# A minibinder for a histidine phosphatase family protein

The target was a histidine phosphatase family protein from the Terrabacteria group, or possibly one domain of it.

Target sequence: MTRVWLIRHGESTRAPDTVVGVTDPPLSEQGLAQARVLAVAMAARPLVRVVSSDRQRALETARIVAEPHSLPVDSTLALREIDFGAWEGRSLADLWSEEPDAARAWEQDISSTPPSFGESLHDLEGRVAMFWAGLTPLPPRGEVAIVAHRGSLAVLRALISGSTVADAFRVELDLGAAIPVVAG

The starting design was a 91-residue minibinder: MSDEELFKTVDIDVSNEELDELKEEFYKLFKETHGMDPMDMPEDLKKRLSDLMKKLFALKNKVNDKQKKVILAILSYGKSLFSKLFSKFND

The site on the target included a helical surface bearing W96, R104 and E107, a nonpolar patch around F84, W106 and F169, and a polar region around R8, H9 and R57. The binder faced it mainly with its third and fourth helices and its C-terminal tail. All structures and binding effects described here were inferred by computation, and none was observed experimentally. Mutations always refer to the binder, and each was compared with the working design, the best up to that point.

Round 1. K88→Y was predicted to leave binding about the same. Near the end of helix 4, the lysine had rested against the target's F169, and the tyrosine reached the target's R150 as well. The added contact brought no clear advantage, and the lysine stayed.

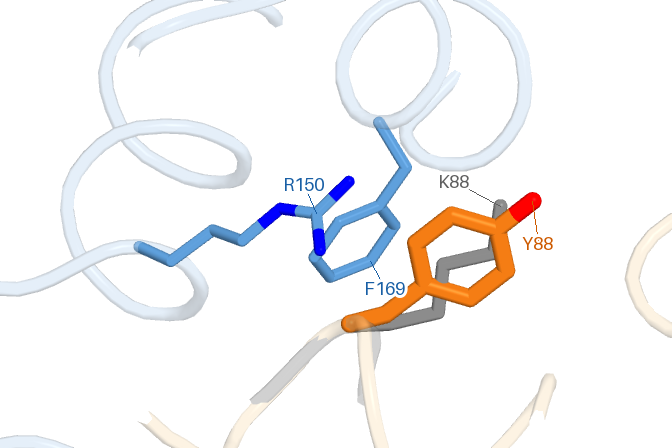
K88→Y beside the target's R150 and F169, with the old side chain in gray, the new one in orange and target residues in blue. Throughout, dashed lines are the polar contacts of just the one model drawn; a bond that most other predictions lack is treated as absent in the text.

Round 2. With K46→H, the binder was predicted to bind worse. This helix 3 lysine had donated a hydrogen bond to the backbone of the target's Q108, whereas histidine merely lay against that residue. The shorter ring probably could not put a donor in the same place. The mutation was dropped.

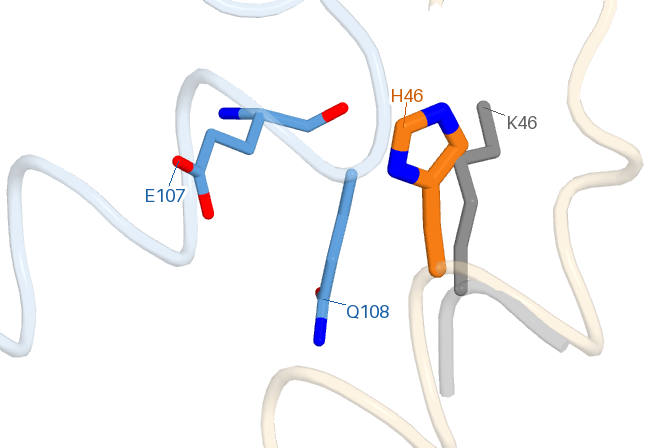
K46→H with the target's E107 and Q108.

Round 3. K79→E was predicted to stabilize the complex and entered the working design. Both side chains lay against the target's A93 and W96 from helix 4. Nearby, the backbone of binder L75 gained a hydrogen bond to W96, and binder F82 reached the target's L95. The glutamate formed no salt bridge, so the benefit may have come from better seating of the helix.

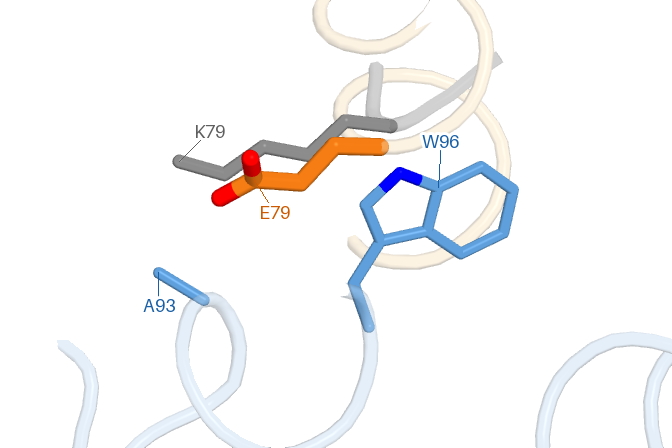
K79→E next to the target's A93 and W96.

Round 4. F82→H was predicted to destabilize the complex severely and was rejected. From helix 4, the phenylalanine had nestled among the target's W87, L95, W96, A103, W106 and E107, with a backbone hydrogen bond to E107. Histidine kept only the W96 contact. A smaller, polar ring was evidently a poor match for this largely nonpolar pocket.

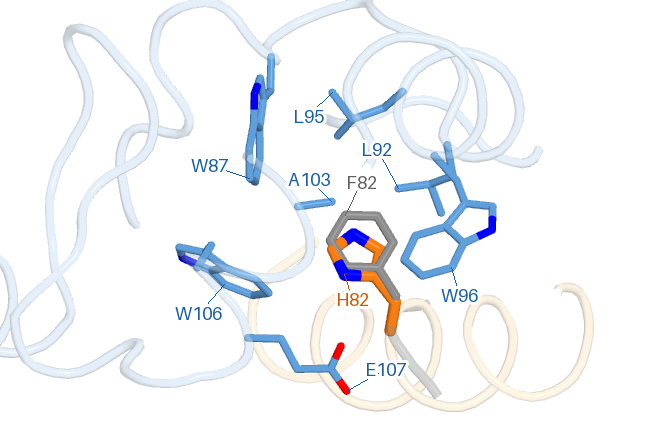
F82→H among target residues including W87, L95, W96 and W106.

Round 5. E79→R gave a design predicted to bind worse, so the glutamate remained. Arginine touched the same target residues, A93 and W96, and the contacts did not explain the difference. Since glutamate had outperformed both lysine and arginine, a preference for negative over positive charge was plausible.

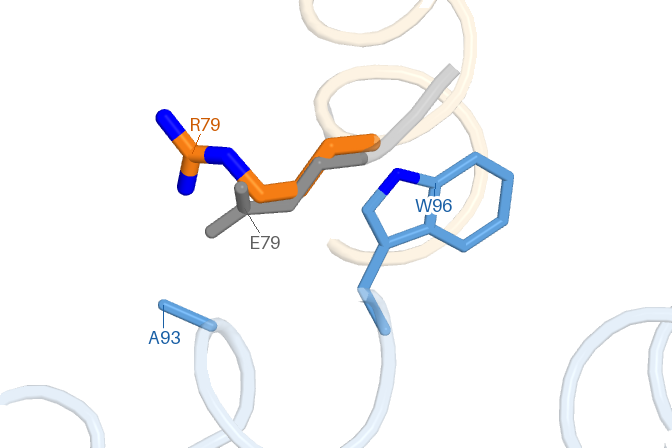
E79→R alongside the target's A93 and W96.

Round 6. For G78→V, much worse binding was predicted, and the glycine was kept. Like glycine, the valine in helix 4 only grazed the target's W96 and E107. However, binder F57 and L75 lost their contacts with W96, and binder S50 lost its hydrogen bond to the target's R104. The extra bulk probably disturbed how helices 3 and 4 sat on this surface.

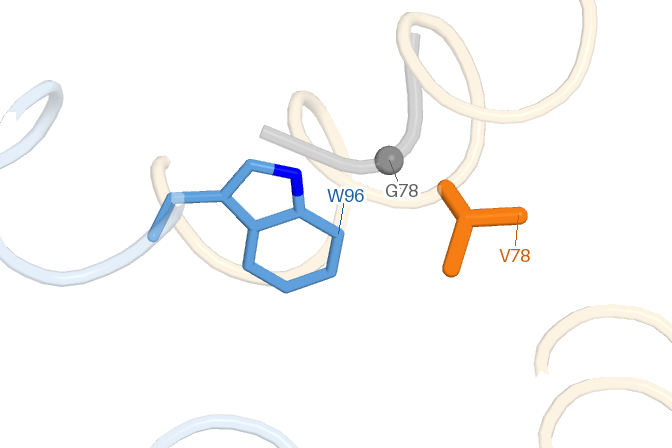
G78→V near the target's W96.

Round 7. F57→Y was predicted to destabilize the complex markedly and was discarded. The helix 3 phenylalanine had lain against the target's W96 and P100. Tyrosine kept both, touched R104 and added a hydrogen bond to W96, but binder K46 and S50 lost hydrogen bonds to the target's Q108 and R104. Accommodating the hydroxyl may have cost the helix its fit elsewhere.

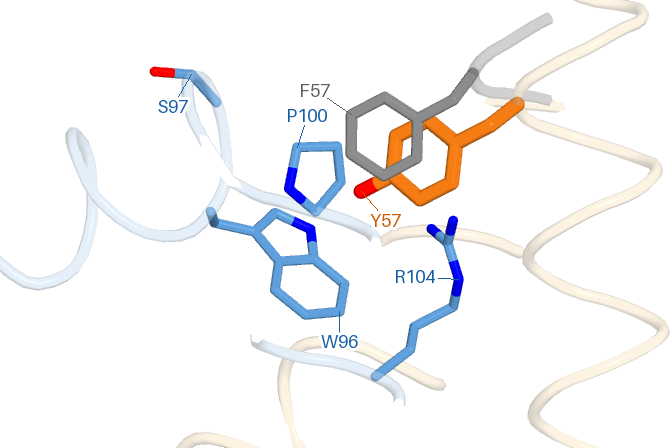
F57→Y with the target's W96, S97, P100 and R104.

Round 8. G78→I was predicted to bind far worse and was not retained. No reliable binding arrangement emerged, so the isoleucine's contacts could not be interpreted. The outcome was consistent with there being little room where glycine faced the target's W96.

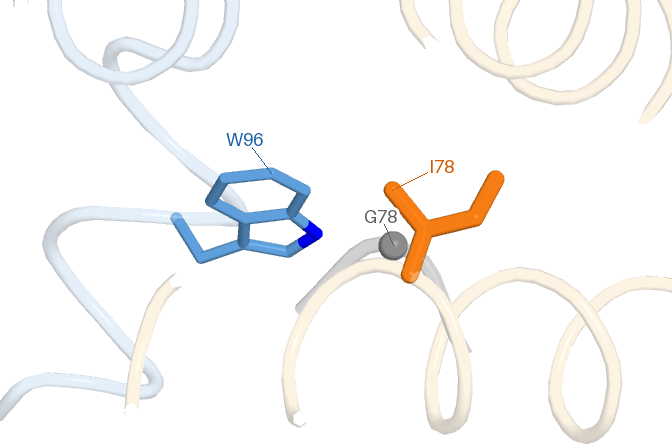
G78→I and the target's W96.

Round 9. The prediction for F57→W was worse binding, and phenylalanine stayed. The indole still met the target's W96 and P100, but the hydrogen bond from binder S50 to the target's R104 disappeared, as it had with tyrosine. Both results suggested that a ring larger than phenylalanine's unsettled helix 3.

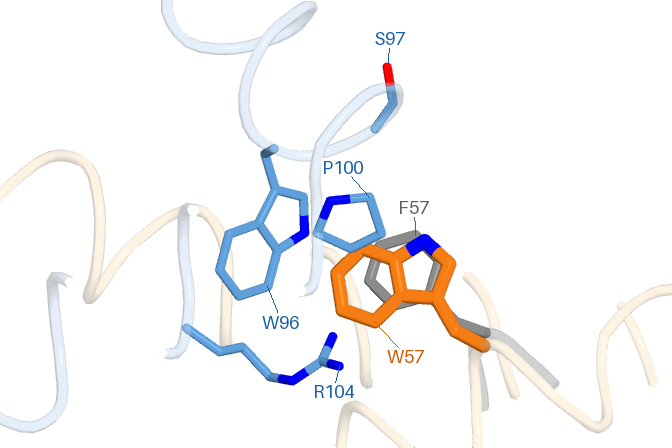
F57→W with the target's W96, S97, P100 and R104.

Round 10. F86→Y was predicted to destabilize the complex greatly and was set aside. In helix 4, the phenylalanine had been surrounded by the target's V19, F84, W87, L92 and W106. With tyrosine the whole binder shifted: the ring met only L92 and W96, and binder M39 left the target's I110, A166 and F169. The pocket probably could not accept the added length and polarity of a hydroxyl.

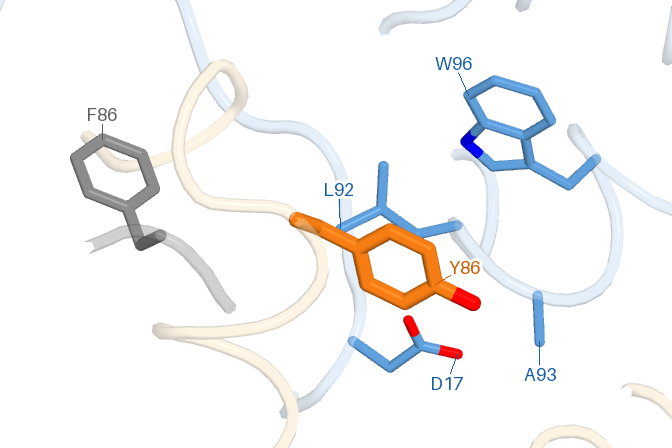
F86→Y near the target's D17, L92, A93 and W96, with the old binder laid onto the new pose.

Round 11. F89→M was predicted to destabilize the complex, and the working design went unchanged. At the end of helix 4, the phenylalanine had contacted the target's I82, F84, I110, L121, L124, G151 and F169. Methionine picked up W106 but lost F84, L124 and G151. A slender, flexible chain apparently filled this cavity less well than a flat ring.

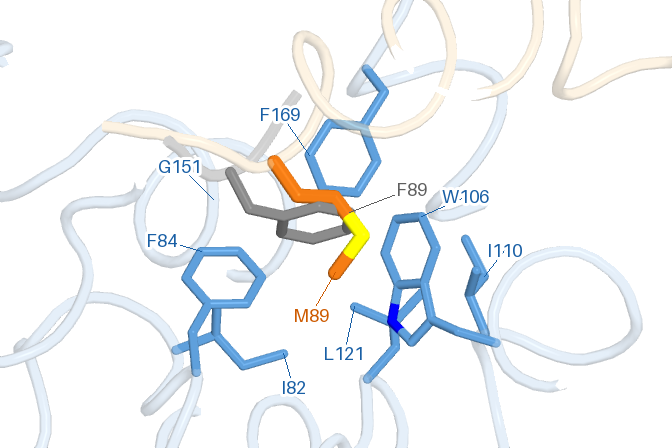
F89→M among target residues including I82, F84, W106, L121 and F169.

Round 12. D40→T yielded a design predicted to bind better, and it was carried forward. The aspartate, in a binder loop, had formed a salt bridge with the target's R170, while threonine only brushed A166 and R170. Elsewhere, binder S50 gained a backbone hydrogen bond to the target's R104. The contacts offered no clear explanation, although exposed salt bridges often contribute little in water.

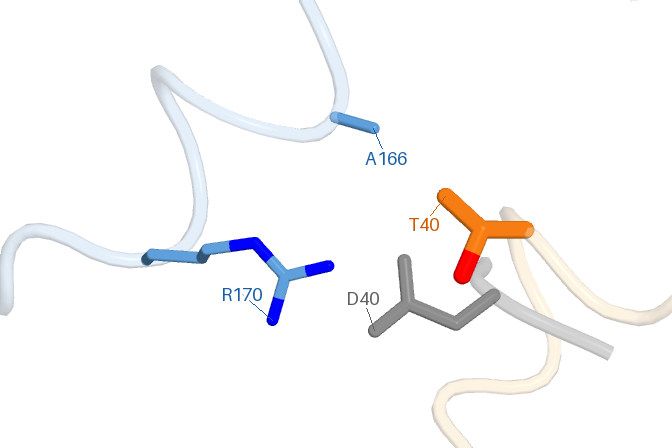
D40→T beside the target's A166 and R170.

Round 13. G78→K was predicted to bind much worse and was rejected. Where glycine had made little contact, lysine pressed against the target's W96 and formed a salt bridge with E107. Yet binder S50 lost its hydrogen bonds to the target's R104, and binder M53 left W96. Crowding seemed to outweigh even a complementary charge.

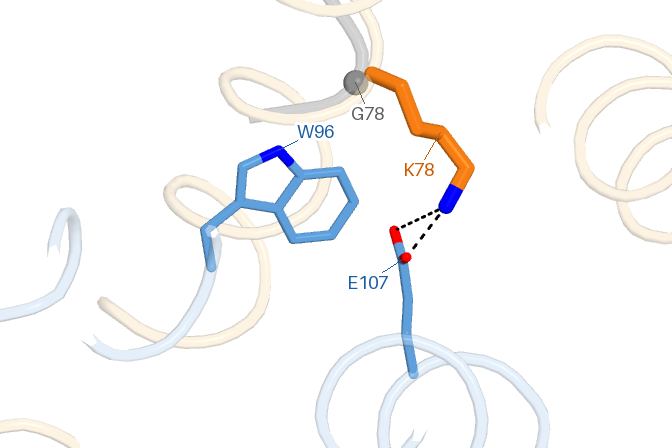
G78→K with the target's W96 and E107.

Round 14. Strong destabilization was predicted for K46→L, so the lysine was preserved. The backbone at position 46 still bonded to the target's Q108, but leucine could not supply the side-chain hydrogen bond to that residue's backbone. Binder F82 also lost its packing against the target's E107. Together with the histidine result, this pointed to a need for a long hydrogen-bond donor.

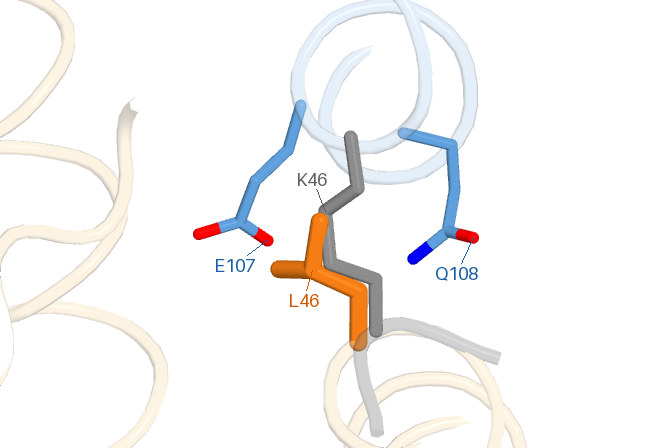
K46→L with the target's E107 and Q108.

Round 15. F86→I was predicted to stabilize the complex and joined the working design. Isoleucine gave up the target's V19 but kept F84, W87, L92 and W106, and binder K88 gained a backbone-to-backbone hydrogen bond with the target's G151. Unlike tyrosine, this compact nonpolar residue may have let the end of helix 4 settle closer.

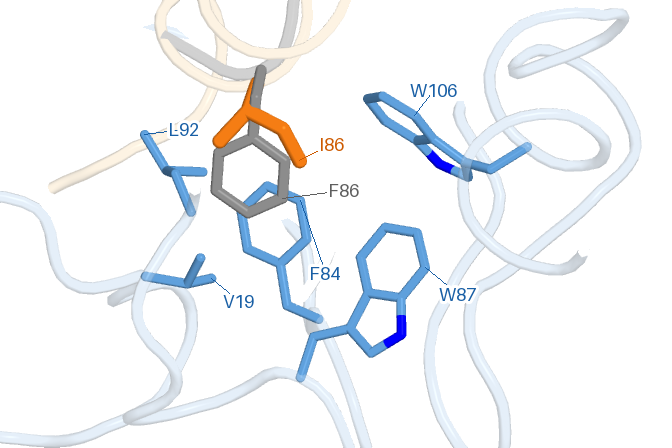
F86→I among the target's V19, F84, W87, L92 and W106.

Round 16. G78→V, tried on the updated working design, was again predicted to bind far worse and was dropped. Valine now packed against the target's W96 and R104, more closely engaged than glycine, but binder F57 and L75 once more lost W96. The intervening mutations had apparently made no room here.

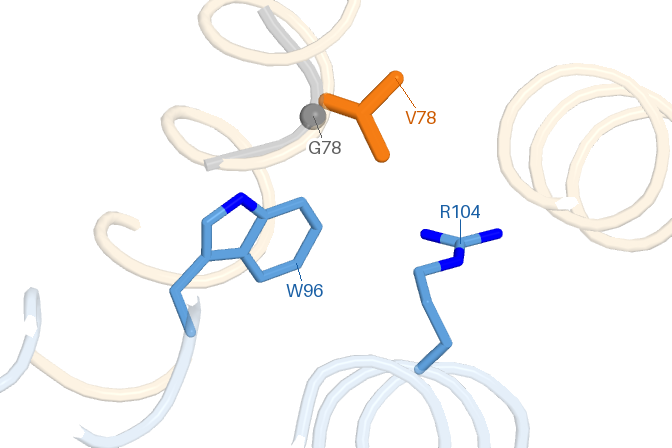
G78→V with the target's W96 and R104.

Round 17. K88→Y again had no appreciable predicted effect on binding and was not adopted. Tyrosine added the target's R150 while keeping the F169 contact and the backbone bond to G151. That bond required no particular side chain, which may partly explain the tolerance.

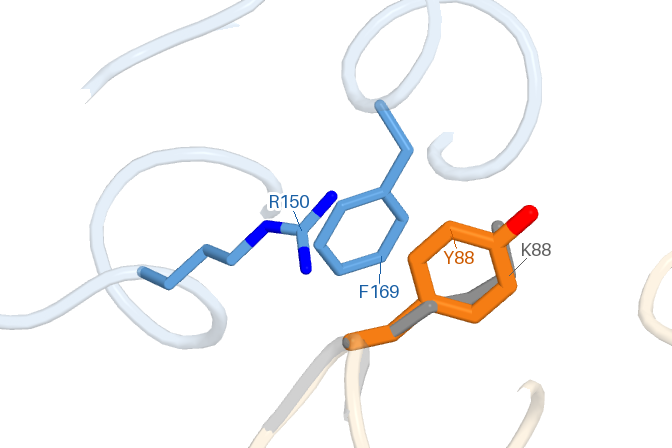
K88→Y beside the target's R150 and F169.

The best design overall carried D40→T + K79→E + F86→I. It was predicted to bind far better than the starting design, and its interface was modelled with confidence.

Final sequence: MSDEELFKTVDIDVSNEELDELKEEFYKLFKETHGMDPMTMPEDLKKRLSDLMKKLFALKNKVNDKQKKVILAILSYGESLFSKLISKFND

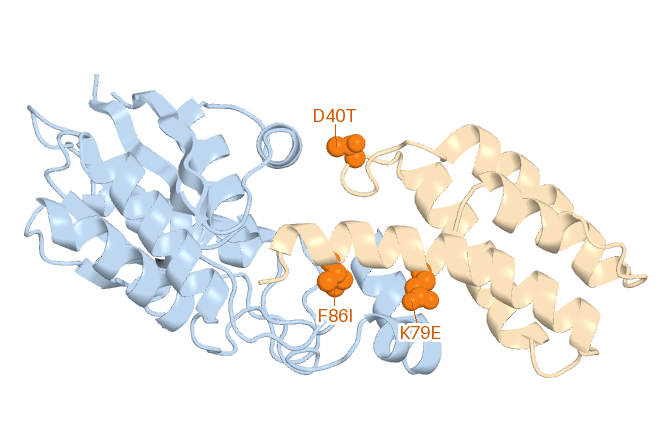
The final complex, with the target in pale blue, the binder in pale orange and the side chains that differ from the start as orange spheres.

Against this target, the predictions favored a nonpolar face on helix 4, with phenylalanine at binder positions 82 and 89 and the more compact isoleucine at 86. Around the target's W96, they favored phenylalanine at 57, glycine at 78 and glutamate at 79. Lysine was preferred at 46, where it reached the backbone of the target's Q108. Threonine served better than aspartate at 40, and position 88 accepted lysine or tyrosine. Binder M39 and the polar tail, N90 and D91, also met the target but were never varied. The changes to avoid were polar rings at 82 or 86, methionine at 89, larger rings at 57, added bulk at 78, positive charge at 79 and loss of the long donor at 46. A new hydrogen bond or salt bridge did not improve predicted binding when it came at the expense of the surrounding fit.